# Side-chain preferences at a nanobody interface with a DUF4347 protein

A tryptophan in a surface loop marks the site examined here on a DUF4347 domain-containing protein from Microbacteriaceae. Nonpolar residues lie around it, and its loop continues into a stretch rich in hydrogen-bonding groups.

Target sequence: MSIKPVMRELRQAVLDGMRHTDLKLSQLTTNLDNHLDSIVRAVRDVDTFDADSVSDATARGWLGDIIARRGRRTDAGWHFLPKRDRDAAAHVPEYPGEYVLDLHGSPQQVQGGDGTMMDASTFADVVRRRTDWDGQTPIRLFSCDTGADPNGFAQQLSNDLGVDVTAPTTPVWSQPNGAPFVTDLDPVTGAPVWPPSGTWVHFSPQNGGRP

Starting nanobody (VHH): QVQLQESGGGLVAAGGSLRLSCAASGNILIGYVVGWYRQAPGKERELVASINFLDNTDYADSVKGRFTISRDNAKNTVYLAMASLKPEDTAVYYCAAQKVTPRSFGYLTEDNIDYWGQGTQVTVSS

Here is the predicted structure of the unmutated complex.
Amino acid sequence: MSIKPVMRELRQAVLDGMRHTDLKLSQLTTNLDNHLDSIVRAVRDVDTFDADSVSDATARGWLGDIIARRGRRTDAGWHFLPKRDRDAAAHVPEYPGEYVLDLHGSPQQVQGGDGTMMDASTFADVVRRRTDWDGQTPIRLFSCDTGADPNGFAQQLSNDLGVDVTAPTTPVWSQPNGAPFVTDLDPVTGAPVWPPSGTWVHFSPQNGGRP
Amino acid sequence: QVQLQESGGGLVAAGGSLRLSCAASGNILIGYVVGWYRQAPGKERELVASINFLDNTDYADSVKGRFTISRDNAKNTVYLAMASLKPEDTAVYYCAAQKVTPRSFGYLTEDNIDYWGQGTQVTVSS
């Protein structure tokens, strides 16, 4: 079965969903998941598939977007980063007793590998449906600024998933042979501010969690 | 505009040592990851070593324990000390610098390199 008709159907489902301004992101995500399952069955091993190995340029971009949206397993958990950031994702350390979710973030939203912005309830659905998270292990967000607002993304994610969430107040900086650290970005040089200015904040569920 | 100038290449017998230098015309020790790539005839260019402004270093498996990357802030220069050289280390060695981002603070990606040196030949005779 050709991948092109499935991808066209996915695009149409997204466009139809976006025409209804009151449509929730969780409903749009569910429509995409149904089509992605068909695509995954057509691809032998999505976790190791390199979209750049595909000779058709249109299909290559299309599969690259699907893989970026789905994310990939890491030794520490799961990442939702674009291709250019995958080397950093592969070197995120394990944190004993925590499941690491690695993606770009802000105080109120996170960004999937394809650039799609998600609020906490939408991302909670993604974590439950697309990752191998066990539903119980506490989460560490490798996601810039997601802990900066005490009532922001990390607190809401903790409520939605029913587990403790640890998240940074600033950008998270990765390096190959040292611990990650959290600090502001110098707006002039682009370099990390030194000594570090950020912290990791722990968030616990406030509403007793949902099953 | 930053210009990178390599020096210190040459011919050396197997088991010998060389020290490559990468001098920059502008400050590359803040806001950049700096490293060395090499390209042997008929092969793809490969990352050899990298260093960030906190002196966090990384090495290709093939050179670990033999090569050391370092920097000298006063001279705005990055070095690659190469010891126990083997014939398979024969290549053109390139200095490279890439602007940092939070997720690329120590990870060089060839397509994202902002500045390349012209290269210096290292030849290890058997």
């Amino acid at each position: 079965m050709s991948i092109k008709p499935v991808m066209r159907e996915l695009r149409q489902a997204v466009l139809d969903g976006m025409r209804h301004t009151d449509l929730k992101l969780s409903q749009l995500t569910t429509n995409l998941d149904n089509h992605l399952d068909s695509i995954v069955r057509a691809v032998r091993d999505v976790d190791t598939f390199d979209a750049d190995s595909v000779s058709d340029a249109t299909a290559r971009g299309w599969l690259g977007d699907i893989i970026a949206r789905r994310g990939r397993r890491t030794d520490a958990g799961w990442h939702f980063l674009p291709k250019r950031d995958r080397d950093a994702a592969a070197h995120v350390p394990e944190y004993p007793g925590e499941y690491v979710l690695d993606l770009h973030g802000s105080p109120q939203q996170v960004q999937g590998g394809d650039g799609t912005m998600m609020d906490a309830s939408t991302f909670a659905d993604v974590v439950r449906r697309r990752t191998d998270w066990d539903g119980q292990t506490p989460i560490r967000l490798f996601s810039c600024d997601t802990g900066a607002d005490p009532n922001g993304f990390a607190q809401q994610l903790s409520n939605d998933l029913g587990v403790d969430v640890t998240a940074p107040t600033t950008p998270v900086w990765s390096q190959p042979n040292g611990a990650p650290f959290v600090t502001d970005l110098d707006p002039v040089t682009g370099a990390p501010v030194w000594p570090p200015s950020g912290t990791w904040v722990h968030f616990s569920p406030q509403n007793g969690g949902r099953p | 505009q930053v210009q990178l100038q390599e020096s210190g290449g040459g011919l050396v017998a197997a088991g010998g040592s060389l020290r490559l230098s990468c001098a920059a015309s502008g400050n590359i020790l803040i806001g950049y990851v700096v490293g060395w790539y090499r390209q042997a005839p008929g092969k793809e260019r490969e990352l050899v070593a990298s260093i960030n402004f906190l002196d966090n270093t990384d090495y290709a498996d093939s050179v670990k324990g033999r090569f050391t990357i370092s920097r000298d802030n006063a001279k705005n220069t990055v070095y690659l000390a190469m010891a126990s050289l083997k014939p398979e280390d024969t290549a053109v060695y390139y200095c490279a610098a890439q602007k940092v981002t939070p997720r690329s603070f120590g990870y060089l990606t060839e397509d994202n390199i902002d500045y390349w040196g012209q290269g210096t030949q290292v030849t290890v005779s058997s």

All structures and binding effects described here are computed, with none measured. Numbering runs sequentially along each chain and follows no antibody scheme. Each variant is compared with the parent, the best design up to that point, and its mutations are carried forward only where stated.

## The nonpolar surface around target W173

The CDR3 mutation F105R leaves predicted affinity about the same. Binder F105 rests against target W173, F181 and P192, whereas the arginine turns to target A88, forms a salt bridge with target D102 and hydrogen-bonds to the backbone of F142. Binder R103 gives up its own bridge to target D102 and its bond to S174, so the charge pair has changed hands, which may explain the lack of gain.

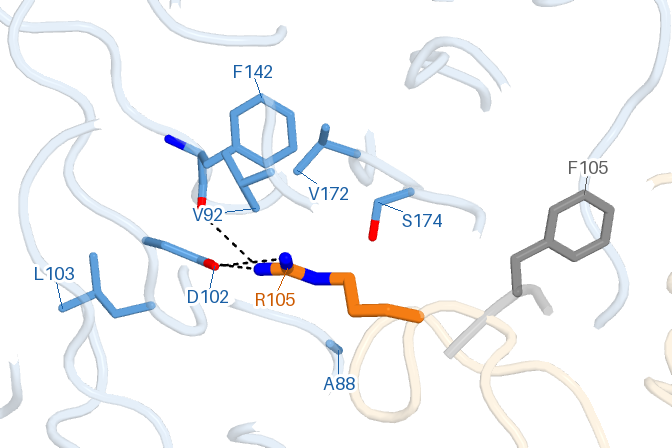
F105R near target A88, D102 and F142, with the old binder laid onto the new pose, the old side chain gray, the new one orange and target residues blue. Each close-up shows one of several predicted models, with close polar atoms joined by dashes; the text counts only contacts that most of the models share.

P102Y, also in CDR3, is expected to reduce affinity sharply. The proline packs against target P171, W173 and L185 and shares a backbone hydrogen bond with target S174. Tyrosine keeps that packing and reaches target C144, but the bond disappears. The large ring may fit only by shifting the loop.

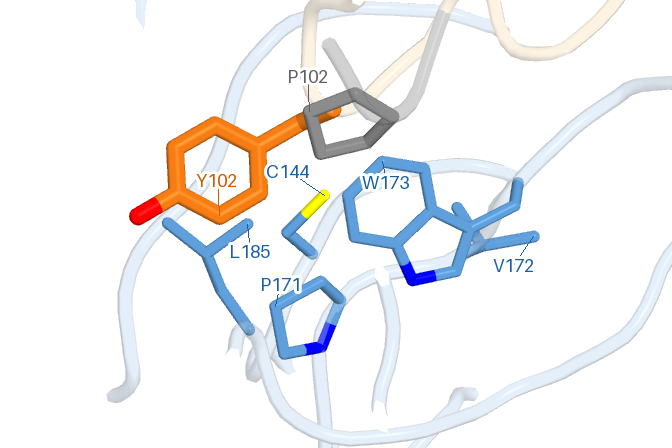
P102Y beside target C144, P171, W173 and L185.

With L54E in CDR2, predicted affinity falls. Leucine lies against the rings of target F181 and W194, while glutamate finds no stable partner, probably because a carboxylate is poorly suited to this aromatic surface. Nearby, binder T57 loses its backbone bond to target N177, and binder D58 leaves target P176.

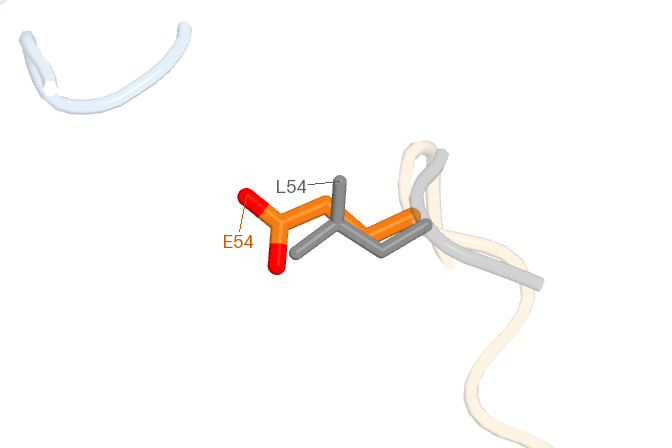
L54E, with the old binder laid onto the new pose and no target residue near enough to draw.

The variant combining T57D in CDR2 with P102F in CDR3 underperforms in silico. Binder position 57 still bonds to target N177 through its backbone. Like tyrosine, phenylalanine at 102 adds target C144 to the proline's contacts and forfeits the backbone bond to target S174. That resemblance casts suspicion on the ring, although the aspartate's effect cannot be separated from it.

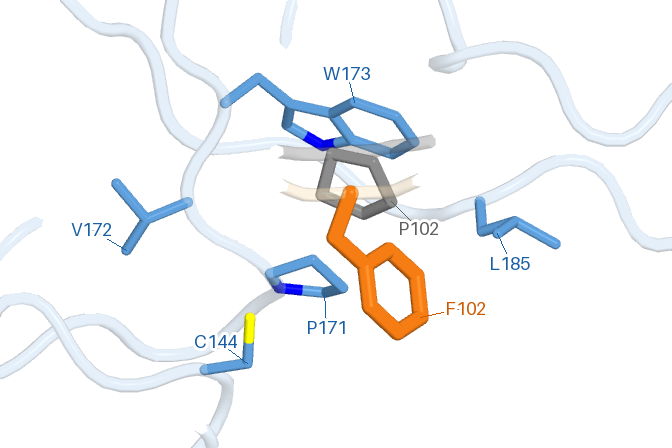
P102F among target C144, P171, W173 and L185.

P102R together with Y107M, both in CDR3, is predicted to be harmful. The arginine preserves the backbone bond to target S174 and trades target L185 for C144. Binder Y107 spans target A88, H91 and S174 to P176 and bonds to the Q175 backbone, whereas methionine reaches only target D87, A88 and H91. Either bulk at 102 or the missing ring at 107 could be responsible.

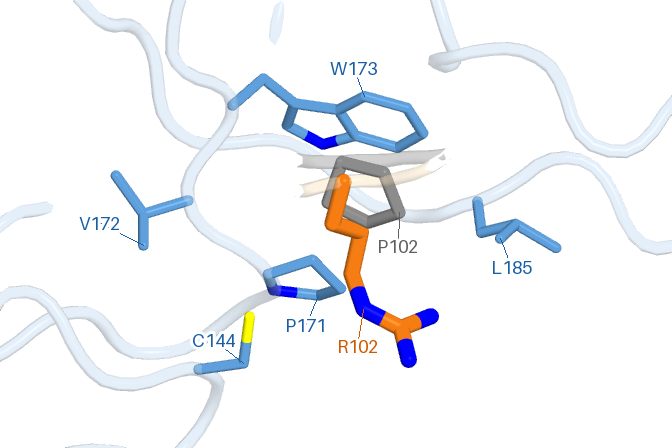
P102R next to target C144, P171 and W173.

G106F in CDR3 lowers predicted affinity. The glycine only grazes target P176, and phenylalanine covers target Q175, P176 and F181. In exchange, binder F53 leaves target P192, binder L54 leaves target W194, and binder T57 loses its bond to target N177. The ring appears to gain its contacts at the expense of CDR2.

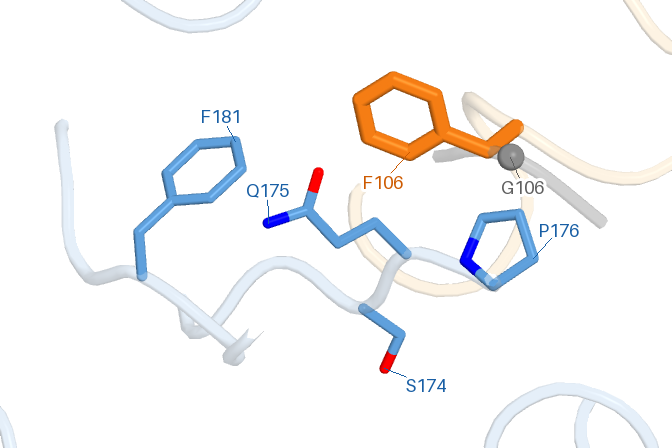
G106F against target Q175, P176 and F181.

## The edge at target D85 and A88

The CDR3 pair T101S and S104F is expected to enhance affinity, and this variant becomes the parent. Binder position 101 makes only glancing contact with target W173 either way. At 104, phenylalanine settles against target D85 and A88, where serine scarcely reaches D85. Binder R103 gains packing and a backbone bond with target V172, and binder N56 bonds to the target P176 backbone, while binder P102 loses its bond to target S174. Neither mutation can be credited alone.

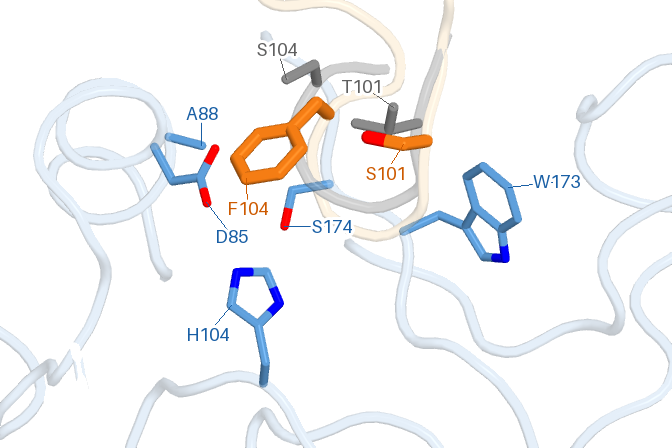
S104F and T101S with target D85, A88 and W173.

F104Y is predicted to be harmful. The tyrosine retains the packing against target D85 and A88 and adds hydrogen bonds to D85 and to the backbone of target R84 and D85. Across the interface, however, binder N52 loses its bond to target Q175, and binder N56 and D58 lose theirs to target N177. Satisfying the hydroxyl may draw the nanobody into a pose less suited to CDR2.

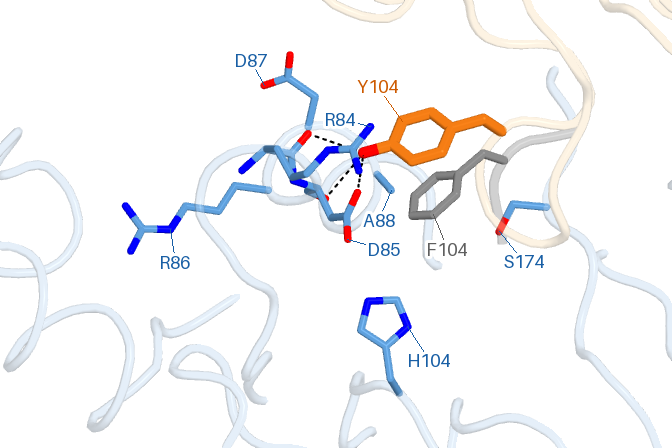
F104Y beside target R84, D85 and A88.

## The hydrogen bonds along target V172 to N177

Predicted affinity falls with N52D in CDR2. Asparagine hydrogen-bonds to target Q175, but aspartate holds no lasting contact. Binder N56 also loses its packing against target Q175 and its bonds to the backbone of P176 and N177. Since the side chain hardly changes shape, the likely cause is the added charge or the missing amide donor.

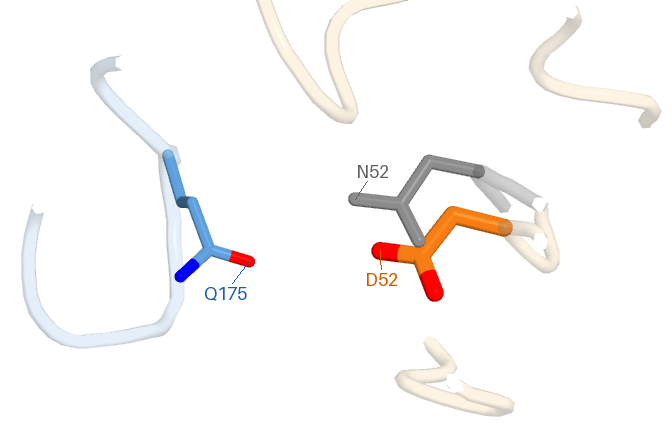
N52D near target Q175.

R103L in CDR3 is predicted to be harmless, though it brings no gain. The salt bridge to target D102 is lost, but leucine packs against target F142, C144 and V172, and its backbone bonds to target V172 and S174. Nonpolar packing seems able to compensate for the charge pair.

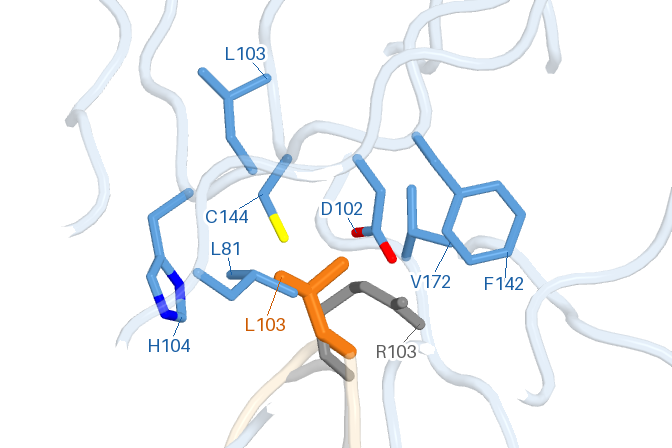
R103L among target D102, F142, C144 and V172.

D58G in CDR2 underperforms in silico by a wide margin. Aspartate leans on target P176 and hydrogen-bonds to target N177, which glycine hardly reaches. Binder N56 picks up packing against target N177 but loses its bond to the P176 backbone. Removing the side chain probably deprives CDR2 of an anchor and may also loosen its backbone.

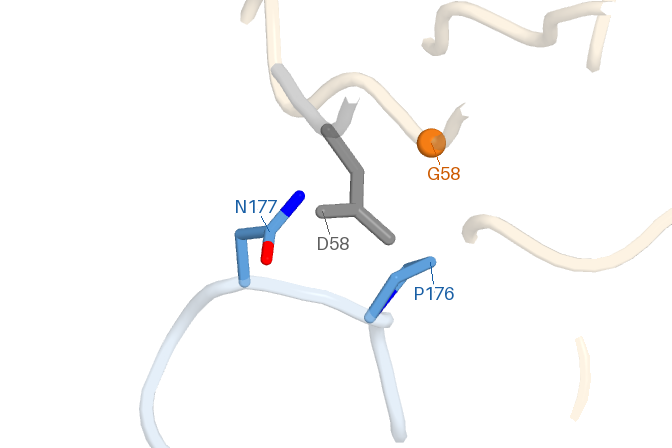
D58G beside target P176 and N177.

G106L is expected to reduce affinity. Where the CDR3 glycine skims target S174, Q175 and P176, leucine presses against them and makes a backbone bond with S174. CDR2 is again disturbed: binder N56 switches a bond from target P176 to Q175, and binder N52 and D58 lose their bonds to target Q175 and N177, respectively. As with phenylalanine, the local gain seems not to repay the disruption.

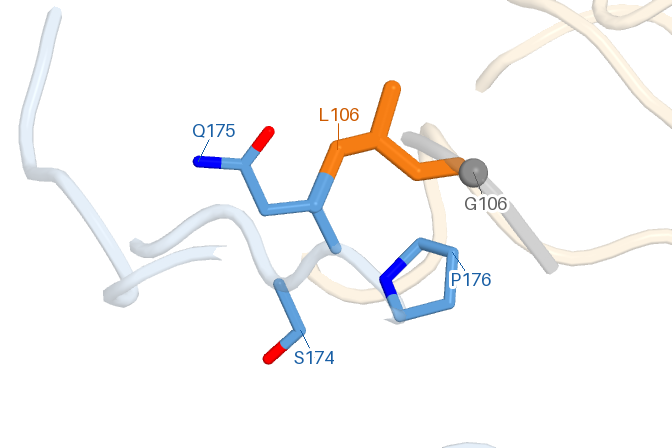
G106L along target S174, Q175 and P176.

Combining F104S with Y107F in CDR3 makes little difference to predicted affinity. Serine surrenders the packing against target D85 and A88. Phenylalanine at 107 loses the bond to the target Q175 backbone, but keeps the tyrosine's packing partners and adds target D87. This suggests that the hydroxyl at 107 is dispensable, although opposing effects of the mutations could cancel.

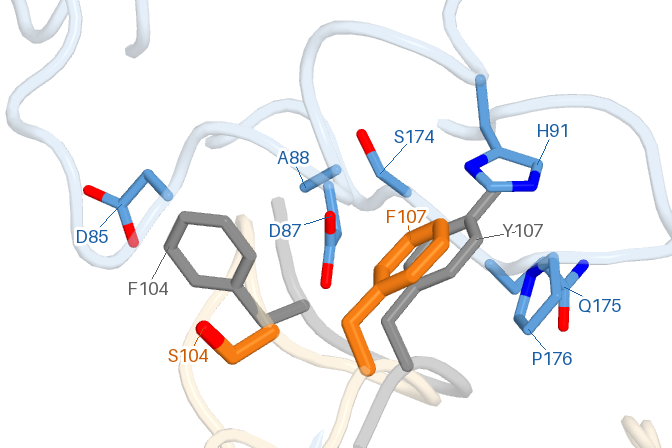
Y107F and F104S with target D85, A88, H91 and Q175.

## The patch at target F181 and P192

With V100Y in CDR3, predicted affinity rises, and the mutation is carried forward. Valine only brushes target W173 and G190 to P192, whereas tyrosine packs against target A191 and P192. The longer side chain plausibly closes a gap, and proline is a favorable partner for an aromatic ring. Elsewhere, binder R103 shifts its packing from target V172 to F142, and binder N56 bonds to target Q175 in place of P176.

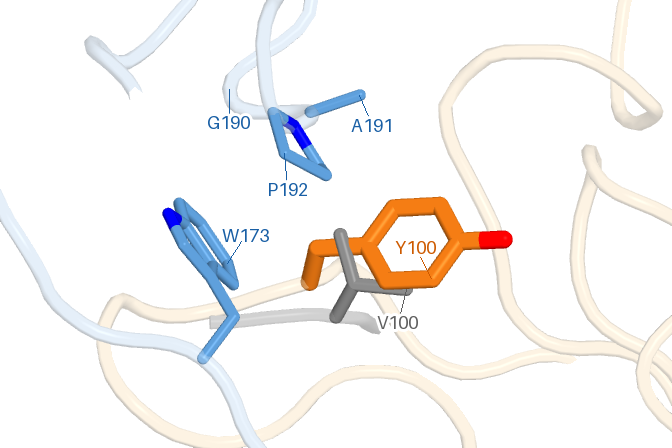
V100Y near target W173, A191 and P192.

F105A outperforms the parent in silico and replaces it. Alanine gives up the phenylalanine's contacts with target Q175 and P192, yet still touches target W173 and F181 and keeps the parent's backbone bond to target S174. Binder F53 moves off target A191 and onto F181 and W194, and binder L54 also gains contact with target F181. The smaller CDR3 residue apparently makes room for CDR2 on this aromatic patch.

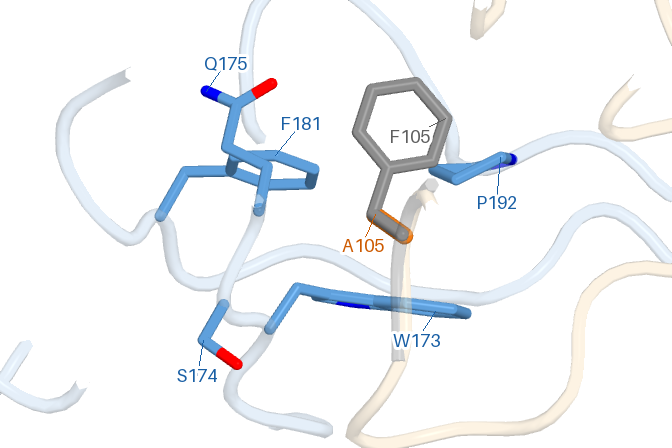
F105A among target W173, S174, F181 and P192.

## The flanks at target A88 and Q175

F104N in CDR3 is predicted to be neutral, so the parent keeps its phenylalanine. That ring contacts target D85, A88 and H104, of which asparagine retains only A88. Other contacts shift in both directions: binder I30 reaches target T189, for example, while binder L54 leaves target F181. A ring at binder position 104 therefore does not appear essential.

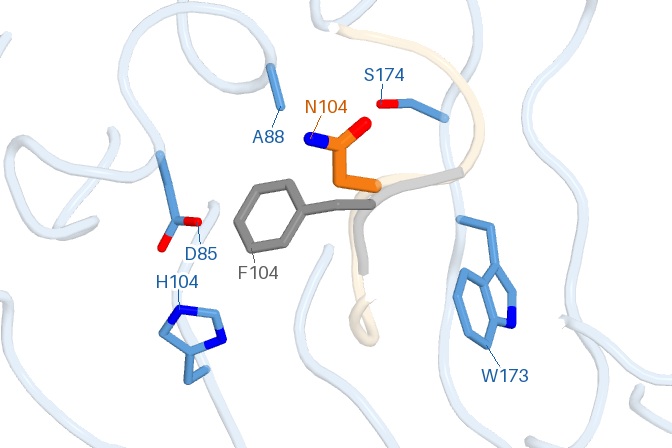
F104N beside target D85, A88 and H104.

N56T in CDR2 is expected to reduce affinity. Both residues pack against target Q175 and N177, but threonine bonds to Q175 instead of the N177 backbone. In CDR3, binder R103 loses its backbone bond to target V172, and binder F104 leaves target H104. Threonine's shorter reach may force an adjustment that spreads to the neighboring loop.

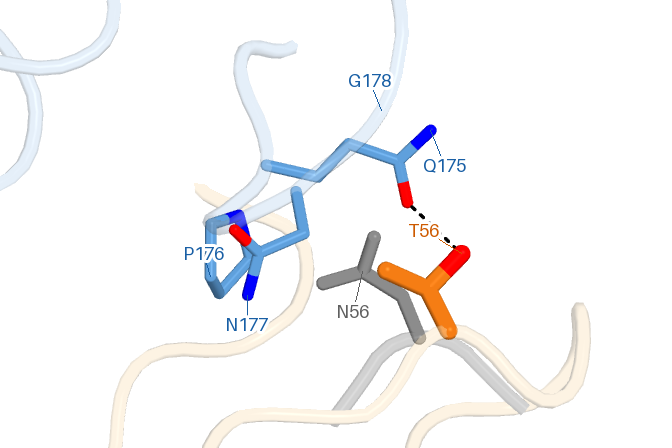
N56T next to target Q175, P176 and N177.

With G106Y in CDR3, predicted affinity falls steeply. Glycine has only faint contact with target S174 and P176, while tyrosine spreads over target A88, H91 and S174 to P176 and bonds to the A88 backbone. Binder Y107 already uses this surface and loses its bond to target H91, and binder N52 loses its bond to target Q175. The adjacent tyrosines probably compete for space.

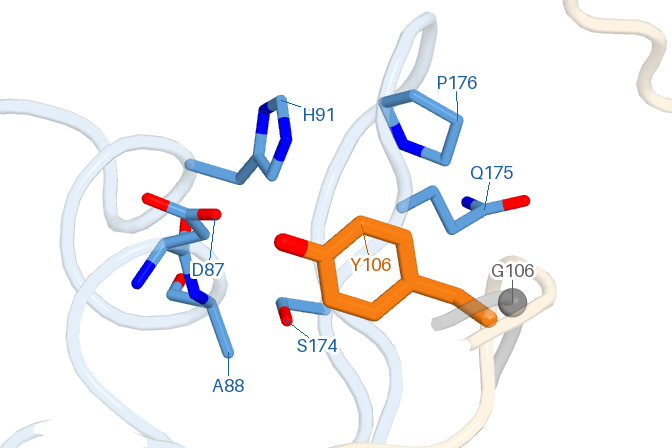
G106Y among target A88, H91, Q175 and P176.

## The interface as a whole

The best design overall carries V100Y, T101S, S104F and F105A. It greatly outperforms the starting nanobody in silico, and its interface is modelled with confidence.

Final nanobody: QVQLQESGGGLVAAGGSLRLSCAASGNILIGYVVGWYRQAPGKERELVASINFLDNTDYADSVKGRFTISRDNAKNTVYLAMASLKPEDTAVYYCAAQKYSPRFAGYLTEDNIDYWGQGTQVTVSS

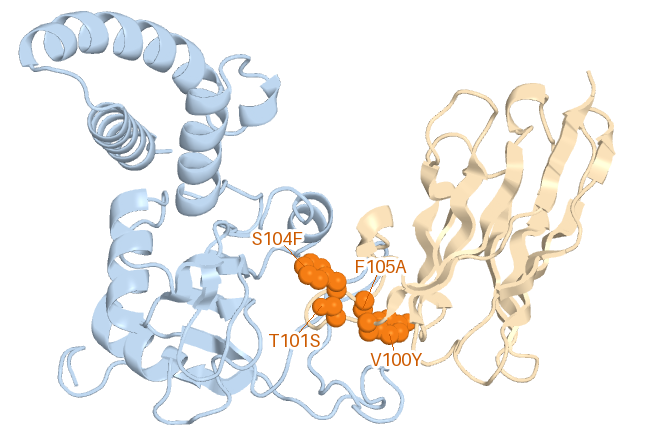
The final complex, with the target pale blue, the binder pale orange and side chains that differ from the start as orange spheres.

The predictions favor a binder that holds the target loop from V172 to N177 with both CDR2 and CDR3. In CDR2, they prefer asparagines at 52 and 56 and aspartate at 58 for hydrogen bonds to target Q175 and N177, with nonpolar residues at binder 53 and 54 covering target F181 and W194.

In CDR3, they favor an aromatic residue at 100 against target P192, a compact proline at 102 beside target W173, a small residue at 105 and glycine at 106. An aromatic ring at binder 107 appears to suit the surface between target H91 and P176, although no variant changes it alone. Binder 103 accepts arginine or leucine, each bonding to the loop through its backbone, and binder 104 accepts phenylalanine or asparagine.

The predictions disfavor acidic residues at binder 52 and 54, threonine at 56, glycine at 58, tyrosine at 104, and bulky side chains at 102 or 106. More generally, they argue against new CDR3 contacts that displace CDR2 from its hydrogen bonds.